# Designing a minibinder for a cytokinin-activating enzyme

A histidine sits on a loop of the target, beside a helical surface that presents an aspartate, a tyrosine and two arginines. The target is cytokinin riboside 5'-monophosphate phosphoribohydrolase from a Rhodospirillaceae bacterium, and the binder is a helical protein of 66 residues. Every structure and outcome here is computed, and none is measured in an assay.

Target sequence: MTRPASICVFCGSSMGDNPAFRRLAYELGTMIAEADRRLIYGGGHVGLMGVVADAVLAGGGAVTGIIPGHLRRAEVEHTGVTDLIEVDDMFERKRLMVERSDAFVALPGGLGTIDEILDVITLAQLGQHSKPMVMLDAEGYWQPFRTLLEHTIACGYARAGIRDLYEIVTNLDGVLRVLGLKS

Starting binder: DEFDELFAEFGKISPELKDLLTKNKKELIKKYQKKGMTEKAILIMMRRLAGDPEFLIEVTQKMLAQ

A model of the two together, with the target as the first chain:
């Protein structure tokens, strides 16, 4: 059986304060299912992670969760996913998420989400992959991230070429366009 | 049953949501199960989405129309 193309989603383990992000997370999951793609994600049942996974499952799509053993209680592992892979630590989680995914989409999230985004960008900069990294800029959430990266370029610590290693879009149509997906 | 209890809770937030879910309970569960979801997964999803009752209504209506 040929494995379908996979999309990794990075997002918060909390719901955040804005209900619109919850709606957006569900719509992203629906989009992934309609495009007949597998979701790769952190394996948690909480926050926006749970919303995306629920939406893919509700659309009849396949979901692979990757969760470290020590975070199963804190993130409340999602036992309803198609596959749940337990790993030893956060480094193995990130490695496997990158290895198994053909594309990456980021929704709003905290330090763990930012860490995952930077890991993908850094690996691309080092020539380890050429997979797309798309950040969904819901209500300007990711503008501080862009400002930080532009500052590193302005101060001479990063090359201007890093701008080509990620793309910020403002809506789901933008995600579809960058990833070459059709519903 | 857990669905009945959950729908009663939703009635405190949105009578429209409660009425929609209660009226269509069996059909809705069958449709989600056809997609591969367990009853437990359906309950958890509904509880998660009920923070935005208008959206859960939209999602429910879309599923019923399939």
């Amino acid at each position: 059986m040929t494995r379908p193309a996979s999309i990794c989603v990075f997002c918060g383990s909390s719901m955040g304060d804005n209900p619109a992000f919850r709606r957006l997370a569900y719509e992203l999951g629906t989009m992934i299912a309609e495009a007949d793609r597998r979701l790769i994600y952190g394996g948690g049942h909480v926050g926006l992670m749970g919303v995306v996974a629920d939406a893919v499952l509700a659309g009849g799509g396949a979901v692979t969760g990757i969760i470290p053993g020590h975070l199963r209680r804190a993130e409340v592992e999602h036992t309803g996913v198609t596959d749940l892979i337990e790993v030893d630590d956060m480094f193995e989680r990130k490695r496997l998420m990158v290895e198994r995914s053909d594309a990456f989409v980021a929704l709003p999230g905290g330090l763990g989400t930012i860490d995952e985004i930077l890991d993908v960008i850094t690996l691309a900069q080092l020539g380890q992959h050429s997979k797309p990294m798309v950040m969904l800029d819901a209500e300007g959430y990711w503008q501080p991230f862009r400002t930080l990266l532009e500052h590193t370029i302005a101060c001479g610590y990063a090359r201007a070429g890093i701008r080509d290693l990620y793309e910020i879009v403002t809506n789901l149509d933008g995600v579809l366009r960058v990833l070459g997906l059709k519903s | 049953d857990e669905f009945d209890e959950l729908f009663a809770e939703f009635g405190k937030i949105s009578p429209e949501l409660k009425d929609l879910l209660t009226k269509n309970k069996k059909e809705l569960i069958k449709k989600y199960q056809k997609k591969g979801m367990t009853e437990k997964a359906i309950l958890i999803m509904m509880r998660r989405l009920a923070g935005d009752p208008e959206f859960l209504i939209e999602v429910t209506q879309k599923m019923l129309a399939q």

Each variant is built on the best design so far and compared with it.

## I44Q

What happens when an isoleucine in the binder's third helix becomes glutamine?

Prediction: The variant ranks far better, and Q44 is kept. I44 lies against target H45, whereas Q44 only grazes target T79. A polar side chain may suit these loops better, though the contacts alone do not explain so large a gain.

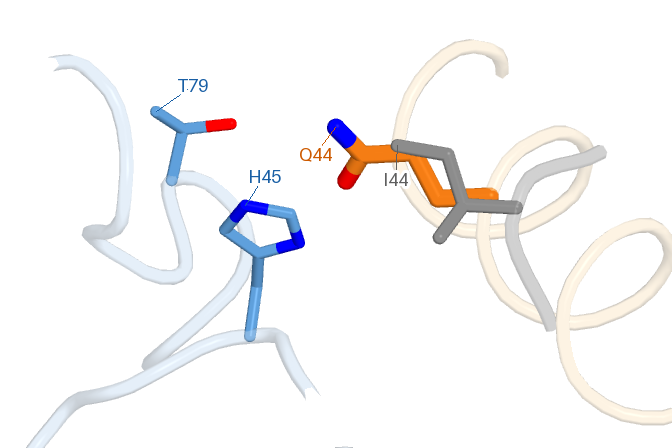
I44Q near target H45 and T79, with the old side chain gray, the new one orange and target residues blue. Dashes in these pictures mark polar contacts in a single prediction; the text counts only contacts that most of the models share.

## K35E+M45K+E58N

How does the binder take a changed charge in each of three helices?

Prediction: It is predicted to bind far worse, and the variant is dropped. Beforehand, binder K35 touches target A58 and G60, binder M45 rests on target D54, and binder E58 forms a salt bridge with target R23. Asparagine cannot supply that charge, but the variant has no reliable placement, so the cause stays open.

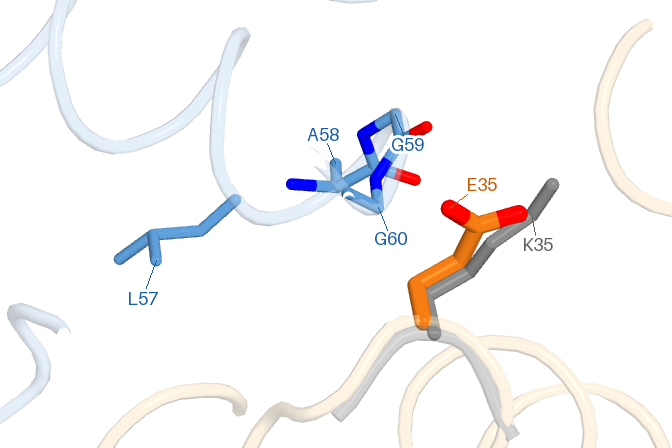
K35E near target L57, A58 and G60, with the variant laid onto the earlier pose.

## A41H+M45K+V59M

What about histidine and lysine in helix 3, with methionine in helix 4?

Prediction: These replacements rank far worse and are discarded. Binder A41 originally brushes target G80, and binder V59 meets target Y26. The new pose is uncertain. M45K recurs, suggesting that a nearby aspartate is not enough to make lysine welcome, but it is never tested alone.

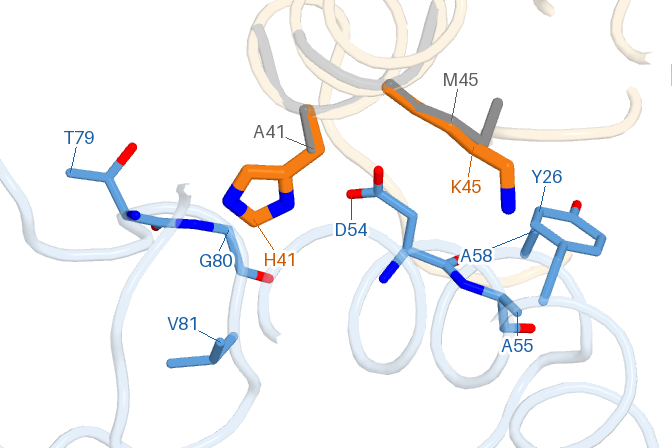
M45K and A41H near target D54, T79 and G80, with the variant laid onto the earlier pose.

## A41T+R48N+A50G

Where do threonine, asparagine and glycine in helix 3 leave us?

Prediction: The variant is superior by the score, and all three carry forward. Binder N48 gives up arginine's salt bridge to target D54 but retains contact with target M15 and a hydrogen bond to the target's H45 backbone. Binder T41 reaches target H78, binder Q44 settles against target H45, and binder G50 makes no lasting contact. A compact amide may fit this loop more easily, although the credit belongs to the set.

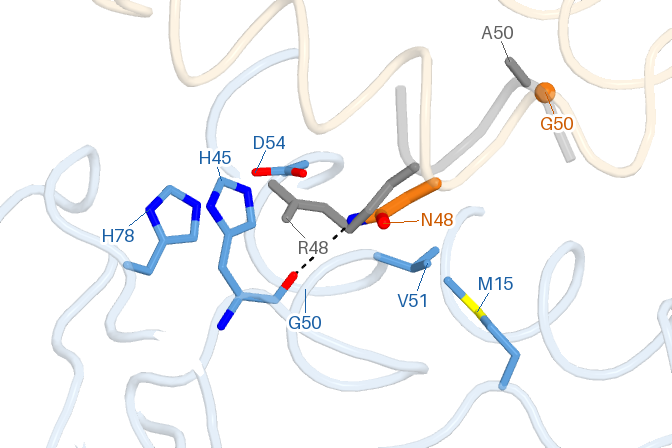
R48N and A50G near target M15, H45 and D54.

## K18Q+I29V+K30E

What follows from three replacements within helix 2?

Prediction: Together they are predicted to impair binding greatly, so they are set aside. None of these positions steadily touches the target, yet the interface shifts. Binder N48 and L49 gain target D54, while binder K35 and M37 lose target A58 and binder T41 loses target H78. The effect is presumably indirect, perhaps through the binder's fold.

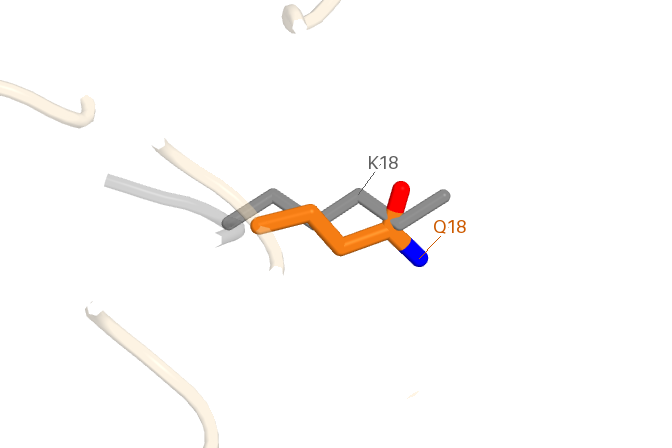
K18Q, with the old binder laid onto the new pose and no target residue close enough to draw.

## K30E

What does this charge reversal do by itself?

Prediction: The ranking is essentially unchanged, and the best design so far stands. Neither side chain holds a target contact. The previous loss therefore seems to require K18Q, I29V or a combination of replacements.

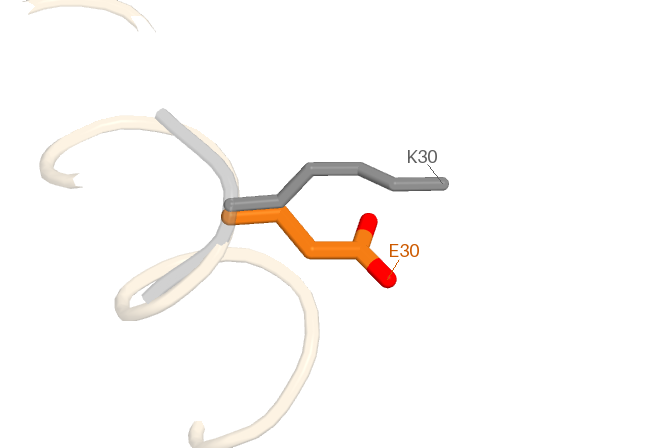
K30E, with no target residue close enough to draw.

## Y32F+K35G+V59I

How do three replacements with nonpolar residues fare?

Prediction: The variant is far inferior by the score and goes no further. Binder F32 still meets target A58, and binder I59 still meets target Y26. Binder G35, however, only skims target L57, A58 and G60, and binder L49 loses target R22. Glycine removes a side chain and can loosen a helix, making it a plausible but unproven cause.

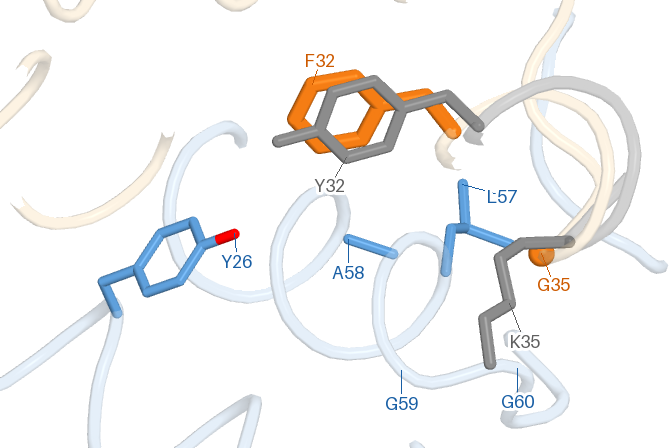
K35G and Y32F near target Y26, L57, A58 and G60.

## Y32L+M37N+M45R

Suppose a tyrosine and two methionines change together?

Prediction: Binding is predicted to be far worse, and none is retained. Binder Y32, M37 and M45 had covered target A58, L57 and D54 between them. The variant cannot be placed with confidence, but trading methionines for polar residues probably weakens that nonpolar cover.

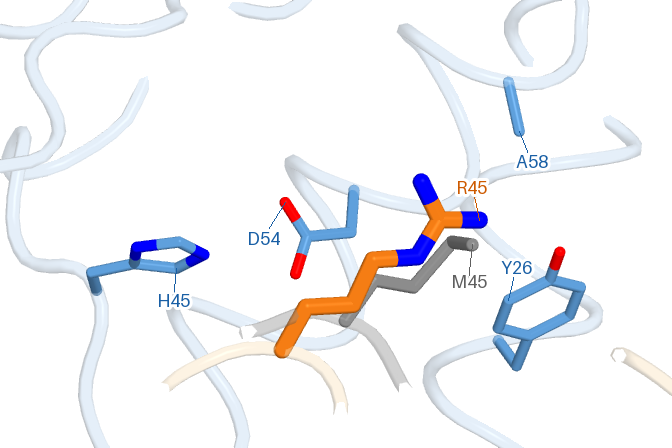
M45R near target Y26, H45, D54 and A58.

## Q44H+D52K+F55H

What comes of two histidines and a charge reversal?

Prediction: The trio ranks far worse and is rejected. Previously, binder Q44 lies against target H45, binder D52 pairs with target R23, and binder F55 covers target R23 and Y26. Lysine could be repelled by the arginine, though no trustworthy pose emerges to check this.

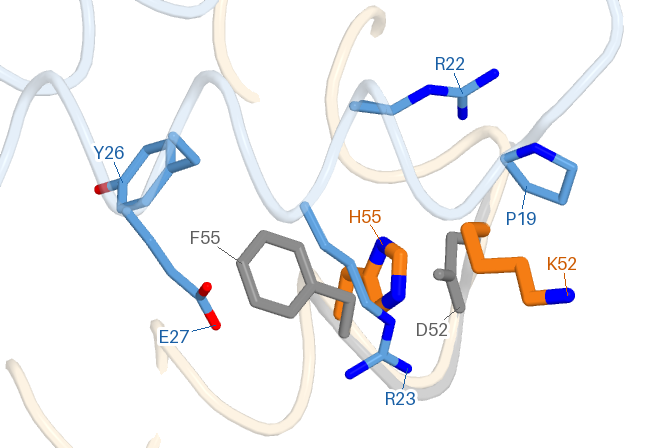
F55H and D52K near target R22, R23 and Y26, with the variant laid onto the earlier pose.

## L20F+K30E+L49Y

What if two leucines become aromatic, alongside K30E?

Prediction: The set is predicted to improve binding and becomes the best design so far. Binder L49 touches target R22 and Y26, whereas Y49 lies against target V51. Binder Q44 gains a hydrogen bond to the target's H45 backbone, and binder N48 moves its bond to the target's G47 backbone while touching target V46. Binder T41 leaves target H78.

The tyrosine ring may reseat helix 3 so that both amides fit the loop. K30E alone was neutral, but binder F20 could contribute despite having no steady target contact.

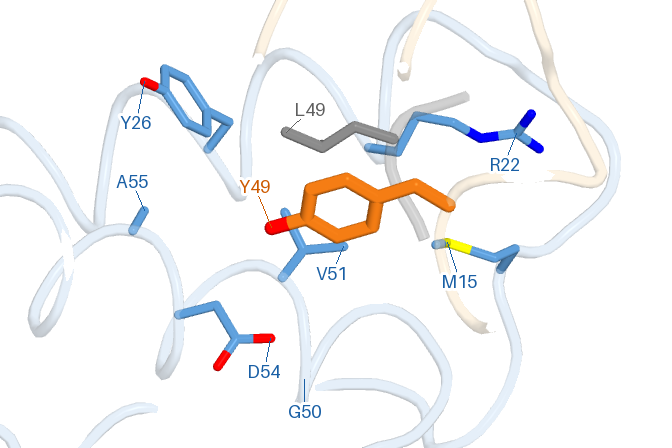
L49Y near target R22, Y26 and V51.

## M37N+Q44F+M63L

How does the design respond to asparagine, phenylalanine and leucine at these positions?

Prediction: It ranks far worse, and the replacements are abandoned. Binder M37 had spanned target D54, L57 and A58, with binder M63 also on target A58. Phenylalanine cannot reproduce the side-chain hydrogen bonding of binder Q44 at target H45. With the pose unresolved, any of these changes could be responsible.

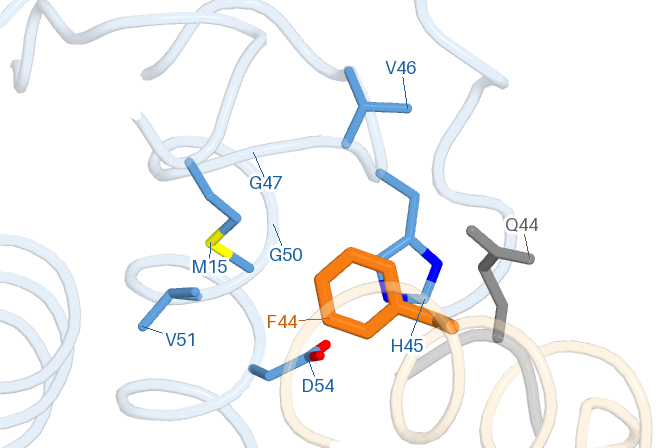
Q44F near target M15, H45, V46 and G47.

## N48K

What does lysine do in place of this asparagine?

Prediction: The replacement is predicted to destabilize the complex, so N48 stays. Binder K48 forms a salt bridge with target D54 and hydrogen bonds to target H45, replacing asparagine's contacts with target V46 and G47. Meanwhile binder Q44 loses its backbone bond, and binder F55 loses target V51. A long cation apparently gains its ion pair at its neighbors' expense.

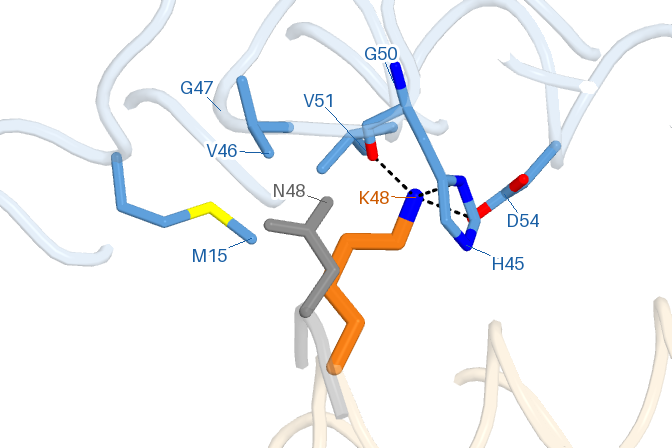
N48K near target H45, V46, G47 and D54.

## K40S

And if a lysine in helix 3 shortens to serine?

Prediction: The variant ranks about the same and is not adopted. Binder K40 only grazes target T79, and serine has no lasting contact. Binder E58 also loses some contact with target R23, at little apparent cost.

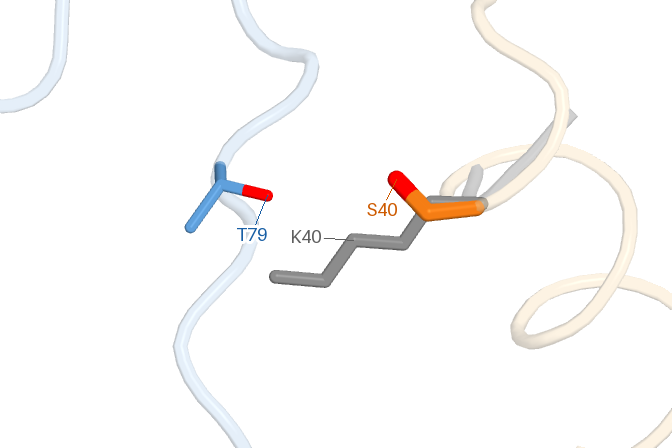
K40S near target T79.

## F55Y

What difference does one added hydroxyl make?

Prediction: Tyrosine is predicted to bind far worse, so F55 remains. Phenylalanine nestles among target R22, R23, Y26 and V51. Tyrosine gains a hydrogen bond to the target's R22 backbone but loses target Y26 and V51, and binder Q44 loses its bond too. The hydroxyl seems to pull the ring out of its nonpolar seat.

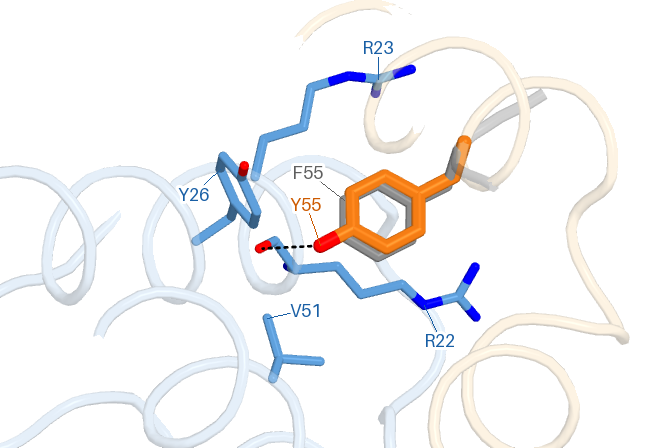
F55Y near target R22, R23, Y26 and V51.

## Y49H

How does histidine compare with tyrosine here?

Prediction: Histidine is far inferior by the score, and Y49 is retained. Binder H49 keeps target V51 and adds a hydrogen bond to target D54. But binder Q44 loses its backbone bond, and binder N48 shifts from target V46 and G47 back to the target's H45 backbone. This supports the inference that tyrosine helps position both amides.

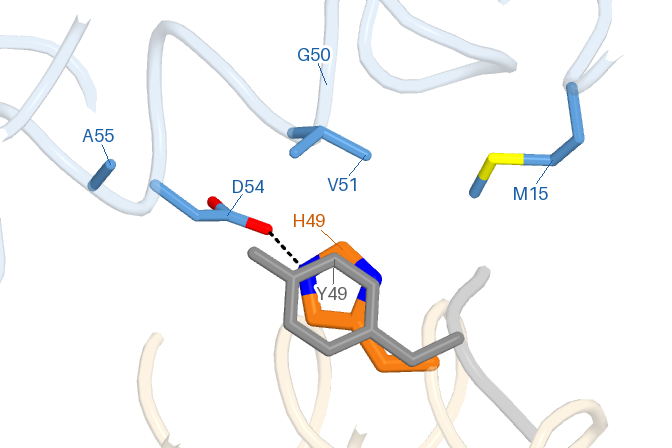
Y49H near target V51 and D54.

## N48H+F55D+K62I

What happens with histidine in helix 3, plus aspartate and isoleucine in helix 4?

Prediction: The combination ranks far worse and is not kept. It replaces the binder's amide at target G47, its ring among target R22, R23, Y26 and V51, and its lysine against target Y26. No dependable pose results. Losing the ring is a likely contributor, given F55Y.

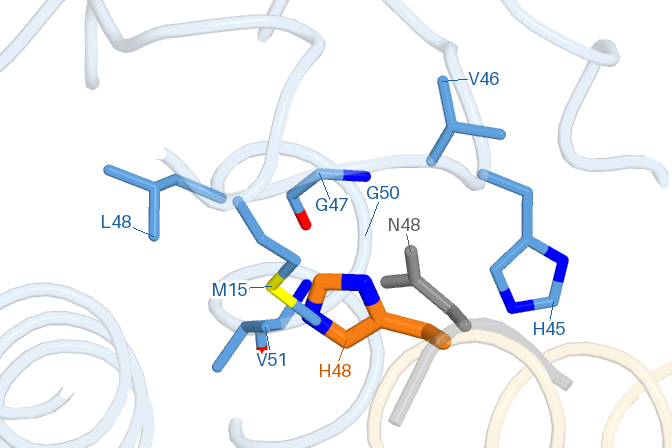
N48H near target H45, V46 and G47, with the variant laid onto the earlier pose.

## K35I+T41F+Y49V

How do three hydrophobic replacements play out?

Prediction: They are predicted to destabilize the complex severely and are left behind. In the parent, binder K35 touches target A58, binder T41 target H45, and binder Y49 target V51. Phenylalanine may crowd the loop and valine may fall short, but the uncertain pose cannot settle this.

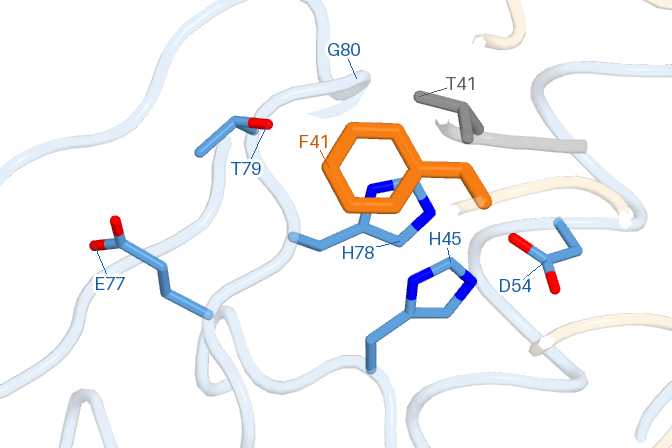
T41F near target H45, H78 and T79.

## What the target asks of a binder

The overall best design carries L20F+K30E+A41T+I44Q+R48N+L49Y+A50G. It ranks far better than the start, with a confidently predicted interface.

Final binder: DEFDELFAEFGKISPELKDFLTKNKKELIEKYQKKGMTEKTILQMMRNYGGDPEFLIEVTQKMLAQ

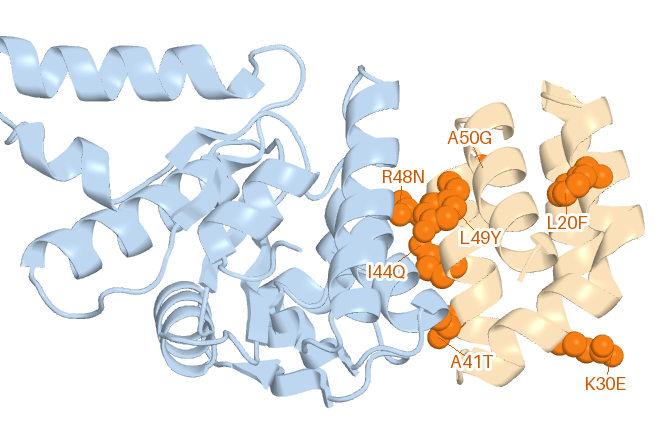
The final complex, with the target pale blue, the binder pale orange and side chains that differ from the start as orange spheres.

The predictions favor neutral amides at binder positions 44 and 48, bonding to the target's H45 and G47 backbone. They favor tyrosine at binder 49 against target V51, and phenylalanine at binder 55 among target R22, R23, Y26 and V51.

Support for the rest comes only from grouped replacements. The favored design keeps binder Y32, K35, M37, M45 and M63 along target D54, L57 and A58, and a small binder T41 beside target H45. Binder V59 and K62 lie on target Y26, while acidic binder D52 and E58 face the target's arginines.

The predictions disfavor lysine at binder 48, histidine at 49 and tyrosine at 55. Each adds a hydrogen bond or salt bridge yet ranks worse, so judge a new contact by what it displaces.